# Guess the effect: substitutions in a nanobody against BTNL8

The target is BTNL8 isoform 2 from the orangutan *Pongo abelii*; the sequence shown may be only part of the protein.

Target sequence: MAFMLILVLSFYKLASGQWQVTGPGKFVQASVGEDAVFSCSLFPETSAEAMEVRFFRNQLHAVVHLYRDGEDWESKQMPQYRGRTELVKDSIAGGHVSLRLKNITPSDIGLYGCWFSSQIYDEEATWELRVAGQENPGGIGLEKKARPGRIERRPETCSGGDSGSRDSSPAALCF

Starting nanobody, numbered sequentially from its first residue, as is the target: EVQLVESGGGLVQAGGSLRLSCVASGIDISRNFMAWYRQPPGNERDWVATISVRNTVYADSVKGRFTVSRDNAKNTLYLQMNSLEPEDTATYYCWDENNNIWGQGTLVTVSS

Here is the predicted structure of the unmutated complex.
């Protein structure tokens, strides 16, 4: 019974230009100093090349990695992730992306998600990153207080002295 | 000229309500990631709320009291603020993440 309902809903989503996001599961395990890989995909397969793809910490405003307008936007990342992320886009035309988060530390423990947006539809998936040899108490980690917005409350002038720079994301540290 | 202009701030008693507006000129904000930030007196700017095409997310301190919305026909972002507390006293700024443009801000003062 549930299988037939899932098939019908999948066909309806395909016909209406909607899709589901599949994340890497409930948990991703990594070791300190290693990389973590977050694989996200669309079902039914739908190209994500023209979509916005946002990997986030806890909530959508807290950017881990931003793909928008066919580009990766480092200036929009929270500072602790700048230089530490690589979006693997080889299969993005089929709706598959993977984010490599490099050089894991205990401060990276917590809730993550991937969010995909077309002009008319959006959907997301979330998971917990756990670090081997550390306590990983049910998503409470270092991110209980979603405070990255403190740094992003002001107009930024870091990049080229222009307050309109690309570094004014919630994670910007150019205050 | 490209700008965001906030309005609707003022003095209100605790428990009261205000609706802030942010009118965009020279850019189309209808599909952008838009946000409200606030700067309490003598403090840094804090994130309040974000709106995308279909999603809204809120800081814990304002959940259930504030609502962000957008009127695409008027190219305007709104912040409905209910059950205001003295701690909500701040200058409120709207922000277009896509274009990295800030408004000049509108002052909200909540008296006890």
């Amino acid at each position: 019974m549930a299988f037939m309902l899932i098939l019908v809903l999948s066909f309806y989503k395909l016909a209406s230009g909607q899709w589901q996001v599949t994340g890497p599961g409930k948990f991703v395990q990594a070791s300190v100093g290693e990389d973590a890989v977050f694989s996200c995909s669309l079902f039914p397969e739908t190209s994500a090349e023209a979509m916005e793809v946002r990997f986030f910490r806890n909530q959508l405003h807290a950017v881990v990695h931003l793909y928008r307008d066919g580009e990766d936007w480092e200036s929009k990342q929270m500072p602790q992730y700048r230089g530490r992320t690589e979006l693997v886009k080889d299969s993005i035309a089929g709706g598959h992306v993977s984010l490599r988060l490099k050089n894991i530390t205990p401060s990276d423990i917590g809730l993550y998600g991937c969010w995909f947006s077309s002009q008319i539809y959006d959907e997301e998936a979330t998971w917990e990153l756990r670090v081997a040899g550390q306590e990983n108490p049910g998503g409470i980690g270092l991110e209980k207080k979603a405070r990255p917005g403190r740094i992003e409350r002001r107009p930024e002038t870091c990049s080229g002295g222009d307050s309109g720079s690309r570094d004014s994301s919630p994670a910007a540290l150019c205050f | 000229e490209v700008q965001l202009v906030e309005s609707g701030g003022g003095l209100v008693q605790a428990g009261g309500s205000l609706r802030l507006s942010c009118v965009a000129s020279g850019i189309d904000i209808s599909r952008n990631f838009m946000a409200w930030y606030r700067q309490p007196p003598g403090n840094e700017r804090d994130w309040v709320a974000t709106i995308s095409v279909r999603n809204t997310v809120y800081a814990d301190s304002v959940k259930g009291r504030f609502t962000v919305s957008r009127d695409n026909a008027k190219n305007t972002l709104y912040l409905q603020m209910n059950s205001l507390e003295p701690e909500d006293t701040a200058t409120y700024y709207c922000w277009d993440e896509n274009n990295n443009i800030w408004g000049q801000g509108t002052l909200v003062t909540v008296s006890s």

Every structure here, and every stated effect on binding, is computed; nothing has been measured in an experiment.

## Step 1: arginine 54 to leucine

Arg54 sits in CDR2, the second of the binder's three variable loops. In the starting design it packs against the target's Tyr121 and Asp122, and its side chain forms a salt bridge with Asp122 and a hydrogen bond to that residue's backbone. Is arginine 54 to leucine likely to strengthen binding?

Result: No, it probably weakens it. Leu54 still touches Tyr121 and Asp122 and adds Ile120, while the binder shifts. Binder Arg31 gains a hydrogen bond to Gln119, but binder Asn55 loses one to Trp115. The likely reason is charge: leucine cannot form a salt bridge with Asp122. Arg54 stays.

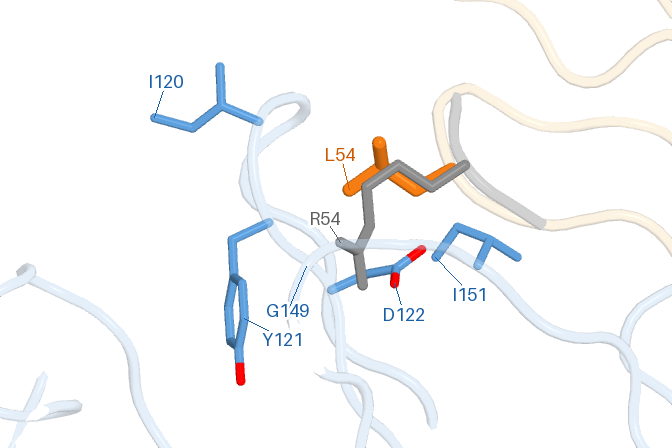
The arginine 54 to leucine substitution beside target residues Ile120, Tyr121 and Asp122, with the old side chain gray, the new one orange and the target's residues blue. Dashes in these pictures mark polar contacts in a single prediction; the discussion ignores those that don't recur across predictions.

## Step 2: asparagine 98 to glutamine

Asn98 lies in CDR3, the third variable loop, where it makes only slight contact with the target's Arg68. Glutamine carries the same amide group on a longer side chain. Evaluate asparagine 98 to glutamine: better binder, worse binder, or equivalent?

Result: Worse binder, by a wide predicted margin. The model no longer settles on a pose that can be trusted, so there are no new contacts to read. The slight contact of Asn98 does not explain so large a loss. Asn98 stays.

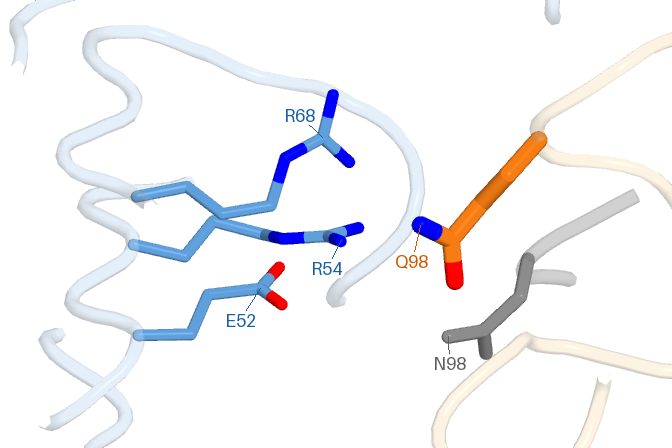
The asparagine 98 to glutamine substitution near target residues Glu52, Arg54 and Arg68.

## Step 3: asparagine 98 to aspartate, with asparagine 100 to aspartate

Both residues belong to CDR3. Asn98 lightly touches the target's Arg68, and Asn100 lightly touches Lys76, Asp167 and Ser168. The pair adds two negative charges to the loop. What is the expected binding outcome of the two substitutions together?

Result: Probably diminished binding, and severely so. Again no reliable pose emerges. With Arg68 and Lys76 nearby, charge alone might have suggested a gain, and the contacts do not say why the prediction goes the other way. Nor can the loss be divided between the two substitutions. Neither is kept.

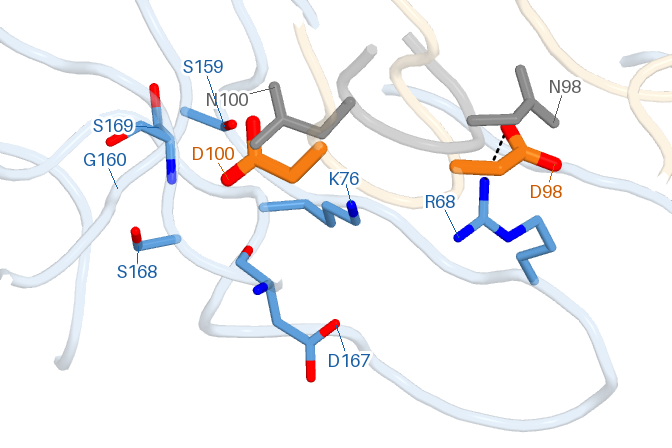
The aspartate substitutions at positions 98 and 100, near target residues Arg68, Lys76, Asp167 and Ser168.

## Step 4: valine 57 to glutamine

Val57, in CDR2, makes faint contact with the target's Leu60 and His61. Glutamine is longer and polar. Would you expect valine 57 to glutamine to help this binder engage the target?

Result: Yes, it should help, and the predicted gain is large. Gln57 packs against Gln59 and Leu60, and its side chain hydrogen-bonds to the backbone of Leu60. As the pose shifts, binder Ser52 gains a hydrogen bond to Asp122 and binder Val53 reaches Ile120. Binder Asn55 gives up Leu60 and Trp115 for a hydrogen bond to Glu124. A likely reason is that glutamine's amide can form a hydrogen bond that valine's side chain cannot. Gln57 is carried forward.

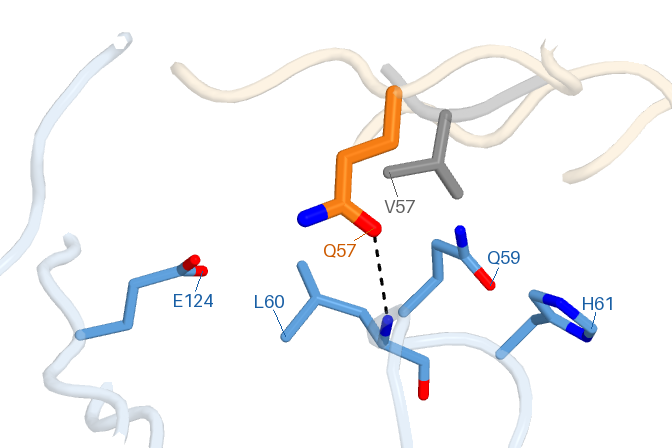
The valine 57 to glutamine substitution beside target residues Gln59, Leu60, His61 and Glu124.

## Step 5: serine 52 to aspartate

In the best design so far, Ser52 of CDR2 packs against the target's Trp115 and hydrogen-bonds to Asp122. Does the serine 52 to aspartate variant enhance binding of the binder to the target?

Result: No, it is predicted to reduce binding, and by a lot. The model gives no dependable pose. The probable trouble is repulsion, since the substitution puts a negative charge where serine had met the negatively charged Asp122. Ser52 stays.

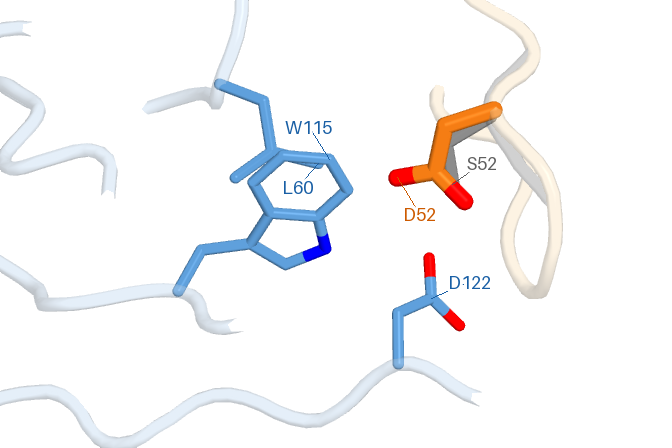
The serine 52 to aspartate variant laid onto the earlier design's pose, near target residues Leu60, Trp115 and Asp122.

## Step 6: arginine 54 to lysine, with glutamate 97 to leucine

With Gln57 in place, binder Arg54 packs against the target's Tyr121, and its salt bridge with Asp122 is gone. Glu97, in CDR3, forms salt bridges with the target's Arg54 and Arg68; it also packs against Lys76 and bonds to it through its own backbone. Is this pair of substitutions likely to strengthen binding?

Result: No, it probably weakens it, and heavily. No trustworthy pose remains. Leucine has no charge to offer the target's two arginines, which may account for much of the loss, but the share due to Lys54 is unknown. Both original residues stay.

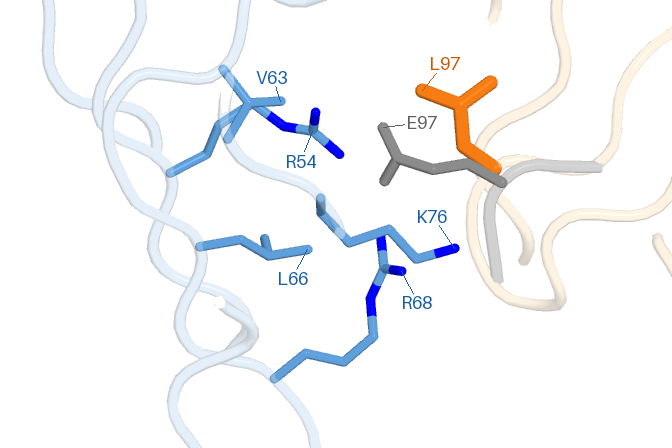
The glutamate 97 to leucine substitution laid onto the earlier design's pose, near target residues Arg54, Arg68 and Lys76.

## Step 7: phenylalanine 33 to isoleucine

Phe33, in CDR1, the first variable loop, packs against the target's Arg54, Leu60, His61 and Trp115. Evaluate phenylalanine 33 to isoleucine: better binder, worse binder, or equivalent?

Result: Worse binder, according to the prediction. Ile33 keeps only Leu60 and Trp115. The pose shifts, and binder Glu97 loses its salt bridge with Arg68 and its backbone hydrogen bond to Lys76. New backbone hydrogen bonds from binder Val53 and Arg54 to Asp122 do not make up for this. Isoleucine is smaller and not aromatic, so it probably fills the site less well. Phe33 stays.

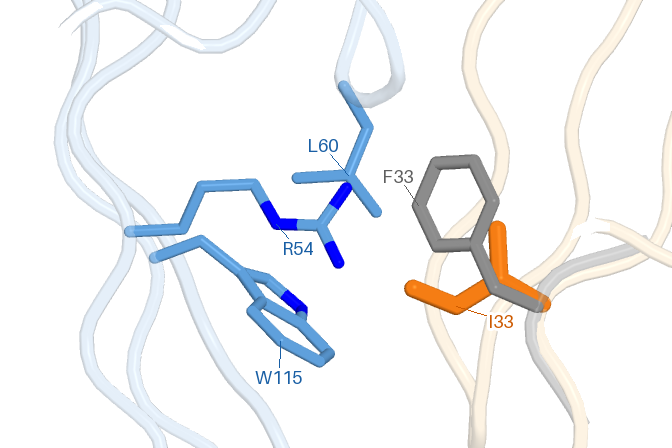
The phenylalanine 33 to isoleucine substitution beside target residues Arg54, Leu60 and Trp115.

## Step 8: arginine 54 to glutamate

Binder Arg54 still packs against the target's Tyr121 in the best design so far. This substitution reverses its charge. What is the expected binding outcome of arginine 54 to glutamate?

Result: Probably unchanged binding. Glu54 keeps the contact with Tyr121 and gains a backbone hydrogen bond to Asp122, though its negative charge now lies close to that aspartate's. The new bond may offset the repulsion. Arg54 stays.

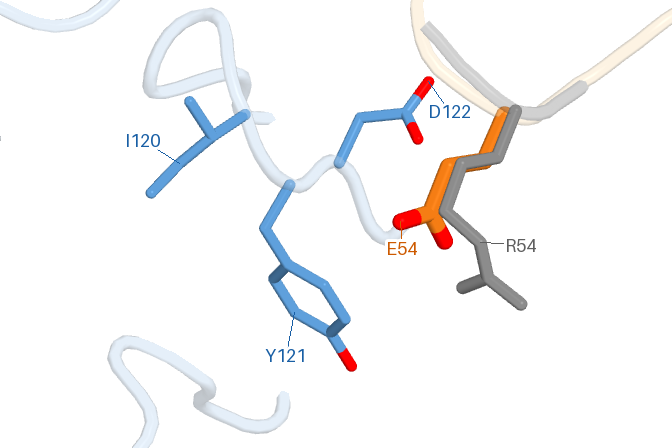
The arginine 54 to glutamate substitution near target residues Ile120, Tyr121 and Asp122.

## Step 9: asparagine 98 to serine

Asn98 now grazes the target's Glu52 and Arg68. Serine is smaller but still polar. Would you expect asparagine 98 to serine to help this binder engage the target?

Result: No, it should hinder engagement, with a large predicted loss. Ser98 makes only slight contact with Arg68, and neighboring Glu97 no longer packs against Lys76. These changes look too small to explain the size of the effect. Asn98 stays.

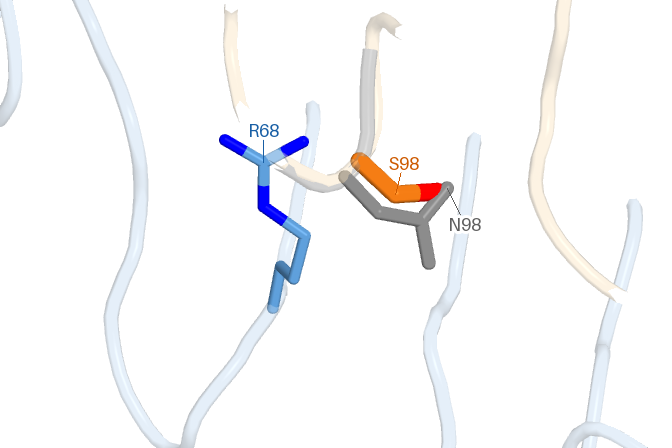
The asparagine 98 to serine substitution near target residue Arg68.

## Step 10: asparagine 55 to isoleucine

Asn55, in CDR2, hydrogen-bonds to the target's Glu124 in the best design so far. Isoleucine cannot do so through its side chain. Does the asparagine 55 to isoleucine variant enhance binding of the binder to the target?

Result: Yes, it is predicted to enhance binding. Ile55 packs against Asp122 instead. As the pose shifts, binder Val53 and Arg54 also pack against Asp122, and Arg54 adds a backbone hydrogen bond to it. These neighboring contacts may outweigh the lost hydrogen bond. Ile55 joins Gln57 in the best design so far.

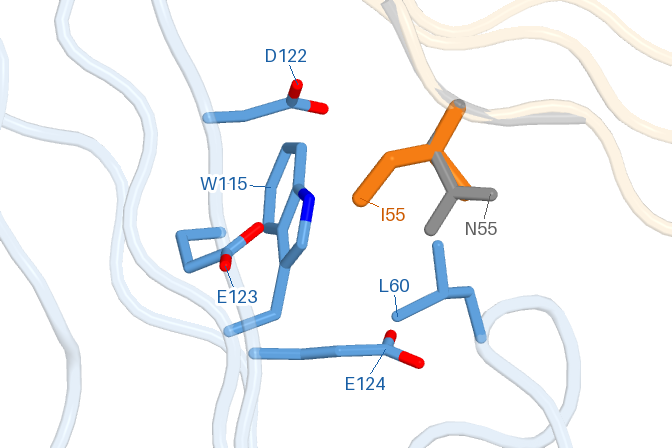
The asparagine 55 to isoleucine substitution beside target residues Leu60, Trp115, Asp122 and Glu124.

## Step 11: glutamate 97 to lysine

Glu97 holds its salt bridges with the target's Arg54 and Arg68 and its packing and backbone hydrogen bond at Lys76. Is glutamate 97 to lysine likely to strengthen binding?

Result: No, it probably weakens it, by a large margin. The model finds no reliable pose. A positive side chain facing two arginines and a lysine should be repelled where glutamate was attracted. Glu97 stays.

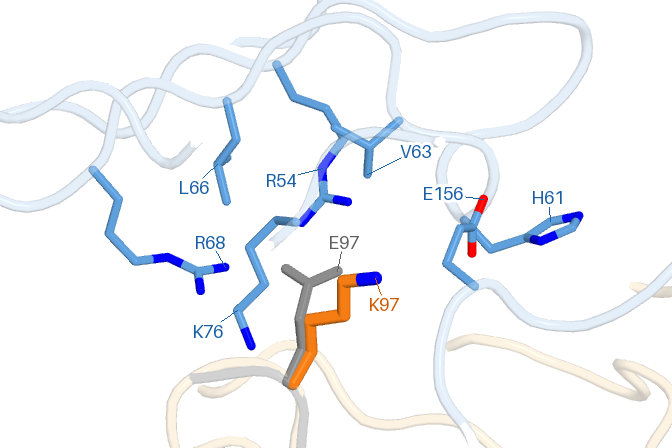
The glutamate 97 to lysine variant laid onto the earlier design's pose, near target residues Arg54, Arg68 and Lys76.

## Step 12: arginine 31 to serine

Arg31, in CDR1, packs against the target's Gln119. Serine is much smaller and uncharged. Evaluate arginine 31 to serine: better binder, worse binder, or equivalent?

Result: Equivalent, as far as the prediction can tell. Ser31 still packs against Gln119, and its side chain hydrogen-bonds to that residue's backbone. Elsewhere, binder Ile55 gains contact with Glu123 while binder Arg54 loses its packing on Asp122. A small polar residue seems to be enough here. Arg31 stays.

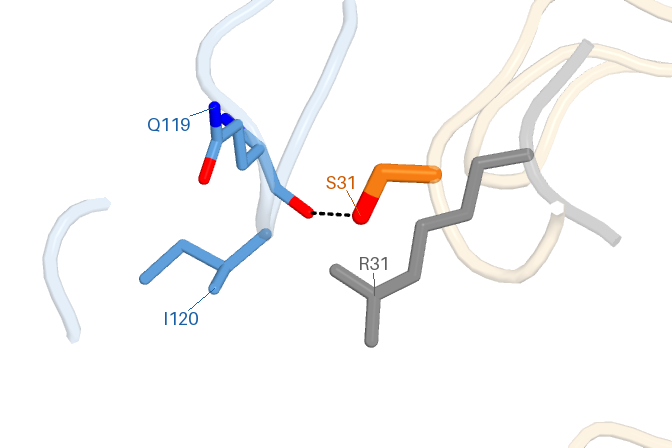
The arginine 31 to serine substitution beside target residues Gln119 and Ile120.

## Step 13: serine 52 to threonine, with glutamate 97 to aspartate

Ser52 packs against the target's Trp115 and hydrogen-bonds to Asp122. Glu97 pairs with Arg54 and Arg68 and meets Lys76. Each substitution is conservative: threonine keeps a hydroxyl, and aspartate keeps a negative charge. What is the expected binding outcome of the pair?

Result: Probably improved binding. Thr52 repeats serine's contacts. Asp97 keeps both salt bridges, adds one with Lys76, and makes backbone hydrogen bonds to Arg68 and Lys76, despite lying near the like-charged Glu52. Binder Asn100 also gains a hydrogen bond to Lys76, while binder Val53 and Arg54 lose some contacts at Tyr121 and Asp122. The added salt bridge is a plausible source of the gain, but the two substitutions were not tested apart. Both are carried forward.

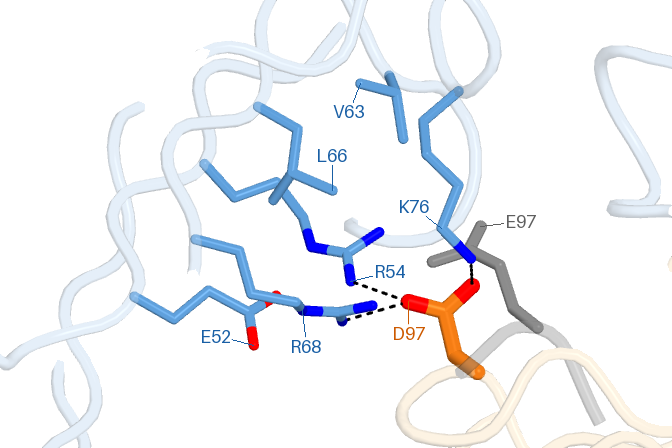
The glutamate 97 to aspartate substitution beside target residues Glu52, Arg54, Arg68 and Lys76.

## Step 14: phenylalanine 33 to tyrosine, with threonine 50 to histidine

Phe33 packs against the target's Arg54, Leu60 and Trp115. Thr50, in CDR2, lightly touches His61. Would you expect these two substitutions to help this binder engage the target?

Result: No, they should hinder engagement. Tyr33 gains a side-chain hydrogen bond to the backbone of His61 but loses Trp115, and His50 packs against Leu60. Meanwhile, binder Gln57 loses both its packing on Leu60 and its hydrogen bond there, which may be the main cost. Which substitution is responsible cannot be told. Phe33 and Thr50 stay.

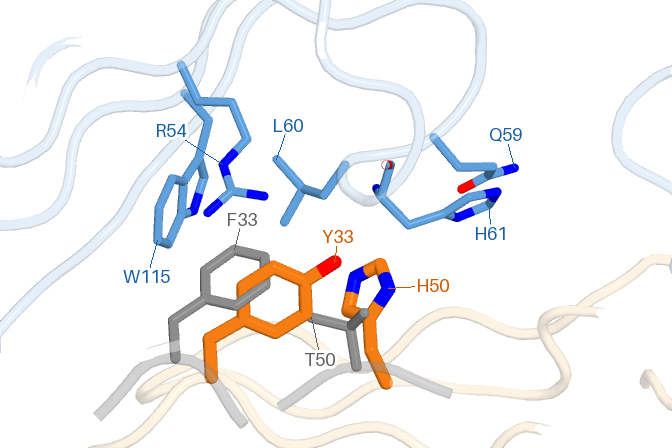
The phenylalanine 33 to tyrosine and threonine 50 to histidine substitutions near target residues Arg54, Leu60, His61 and Trp115.

## Step 15: isoleucine 55 to leucine

Ile55 now packs against the target's Leu60, Asp122 and Glu124. Leucine has the same atoms in a different branching pattern. Does the isoleucine 55 to leucine variant enhance binding of the binder to the target?

Result: No, binding is predicted to be unaltered. Leu55 keeps only the contact with Glu124, and the pose shifts, yet this carries no clear cost. The two side chains are alike in size and greasiness, which may be why they rank alike. Ile55 stays.

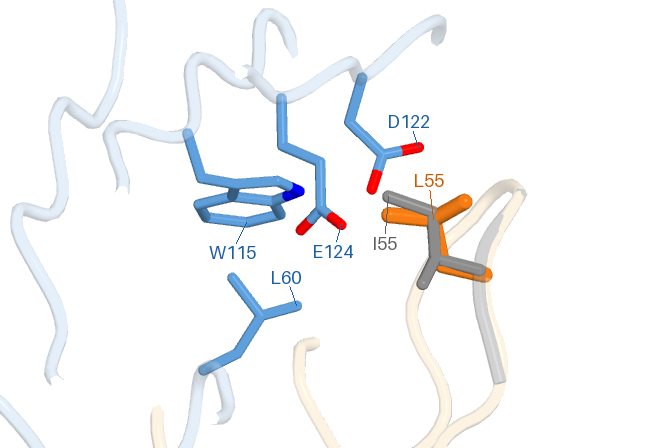
The isoleucine 55 to leucine substitution beside target residues Leu60, Asp122 and Glu124.

## Step 16: valine 53 to threonine

Val53, in CDR2, packs against the target's Gln119 and Ile120. Threonine is similar in size but polar. Is valine 53 to threonine likely to strengthen binding?

Result: No, it is probably neutral. Thr53 keeps Ile120 and forms a side-chain hydrogen bond to the backbone of Gln119. Binder Arg31 gains contact with Ile120 and binder Asn100 with Arg166, but binder Ile55 loses Asp122. Gains and losses may roughly cancel. Val53 stays.

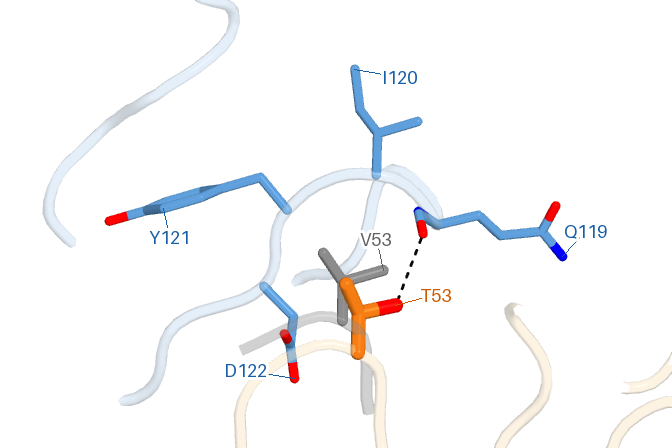
The valine 53 to threonine substitution beside target residues Gln119, Ile120 and Asp122.

## The final design

The overall best is the design reached at step 13, with Thr52, Ile55, Gln57 and Asp97. It is predicted to bind far better than the starting nanobody, and its modelled interface is confident.

Final sequence: EVQLVESGGGLVQAGGSLRLSCVASGIDISRNFMAWYRQPPGNERDWVATITVRITQYADSVKGRFTVSRDNAKNTLYLQMNSLEPEDTATYYCWDDNNNIWGQGTLVTVSS

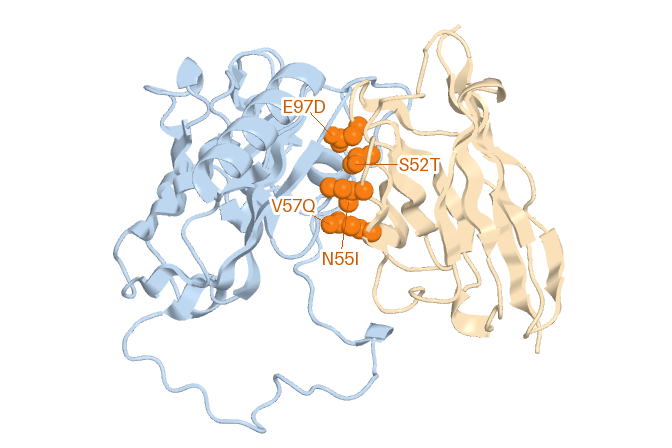
The whole final complex, with the target pale blue, the binder pale orange, and the side chains that differ from the start shown as orange spheres.

## What this target wants from a binder

The predictions favor an acidic residue at position 97, facing the target's Arg54, Arg68 and Lys76. Lysine there is heavily penalized, as is leucine in a paired test. Aspartate appears in the best design, although its gain came together with Thr52.

In CDR2, position 57 favors glutamine, which can both pack and hydrogen-bond at Leu60. Position 55 favors a greasy side chain, with isoleucine and leucine ranking alike. Position 52 suits a small hydroxyl residue beside Trp115 and Asp122; aspartate is the one to avoid.

Phenylalanine remains the best choice tried at position 33. Isoleucine weakens predicted binding, and tyrosine has been tried only alongside His50. Asn98 is best left alone: glutamine and serine each cost a great deal, as does aspartate when paired with Asp100, for reasons the contacts do not reveal.

Positions 31 and 53 look more forgiving. Position 54 depends on its surroundings: leucine hurts in the starting design, where arginine forms a salt bridge with Asp122, while glutamate is neutral once Gln57 has shifted the pose.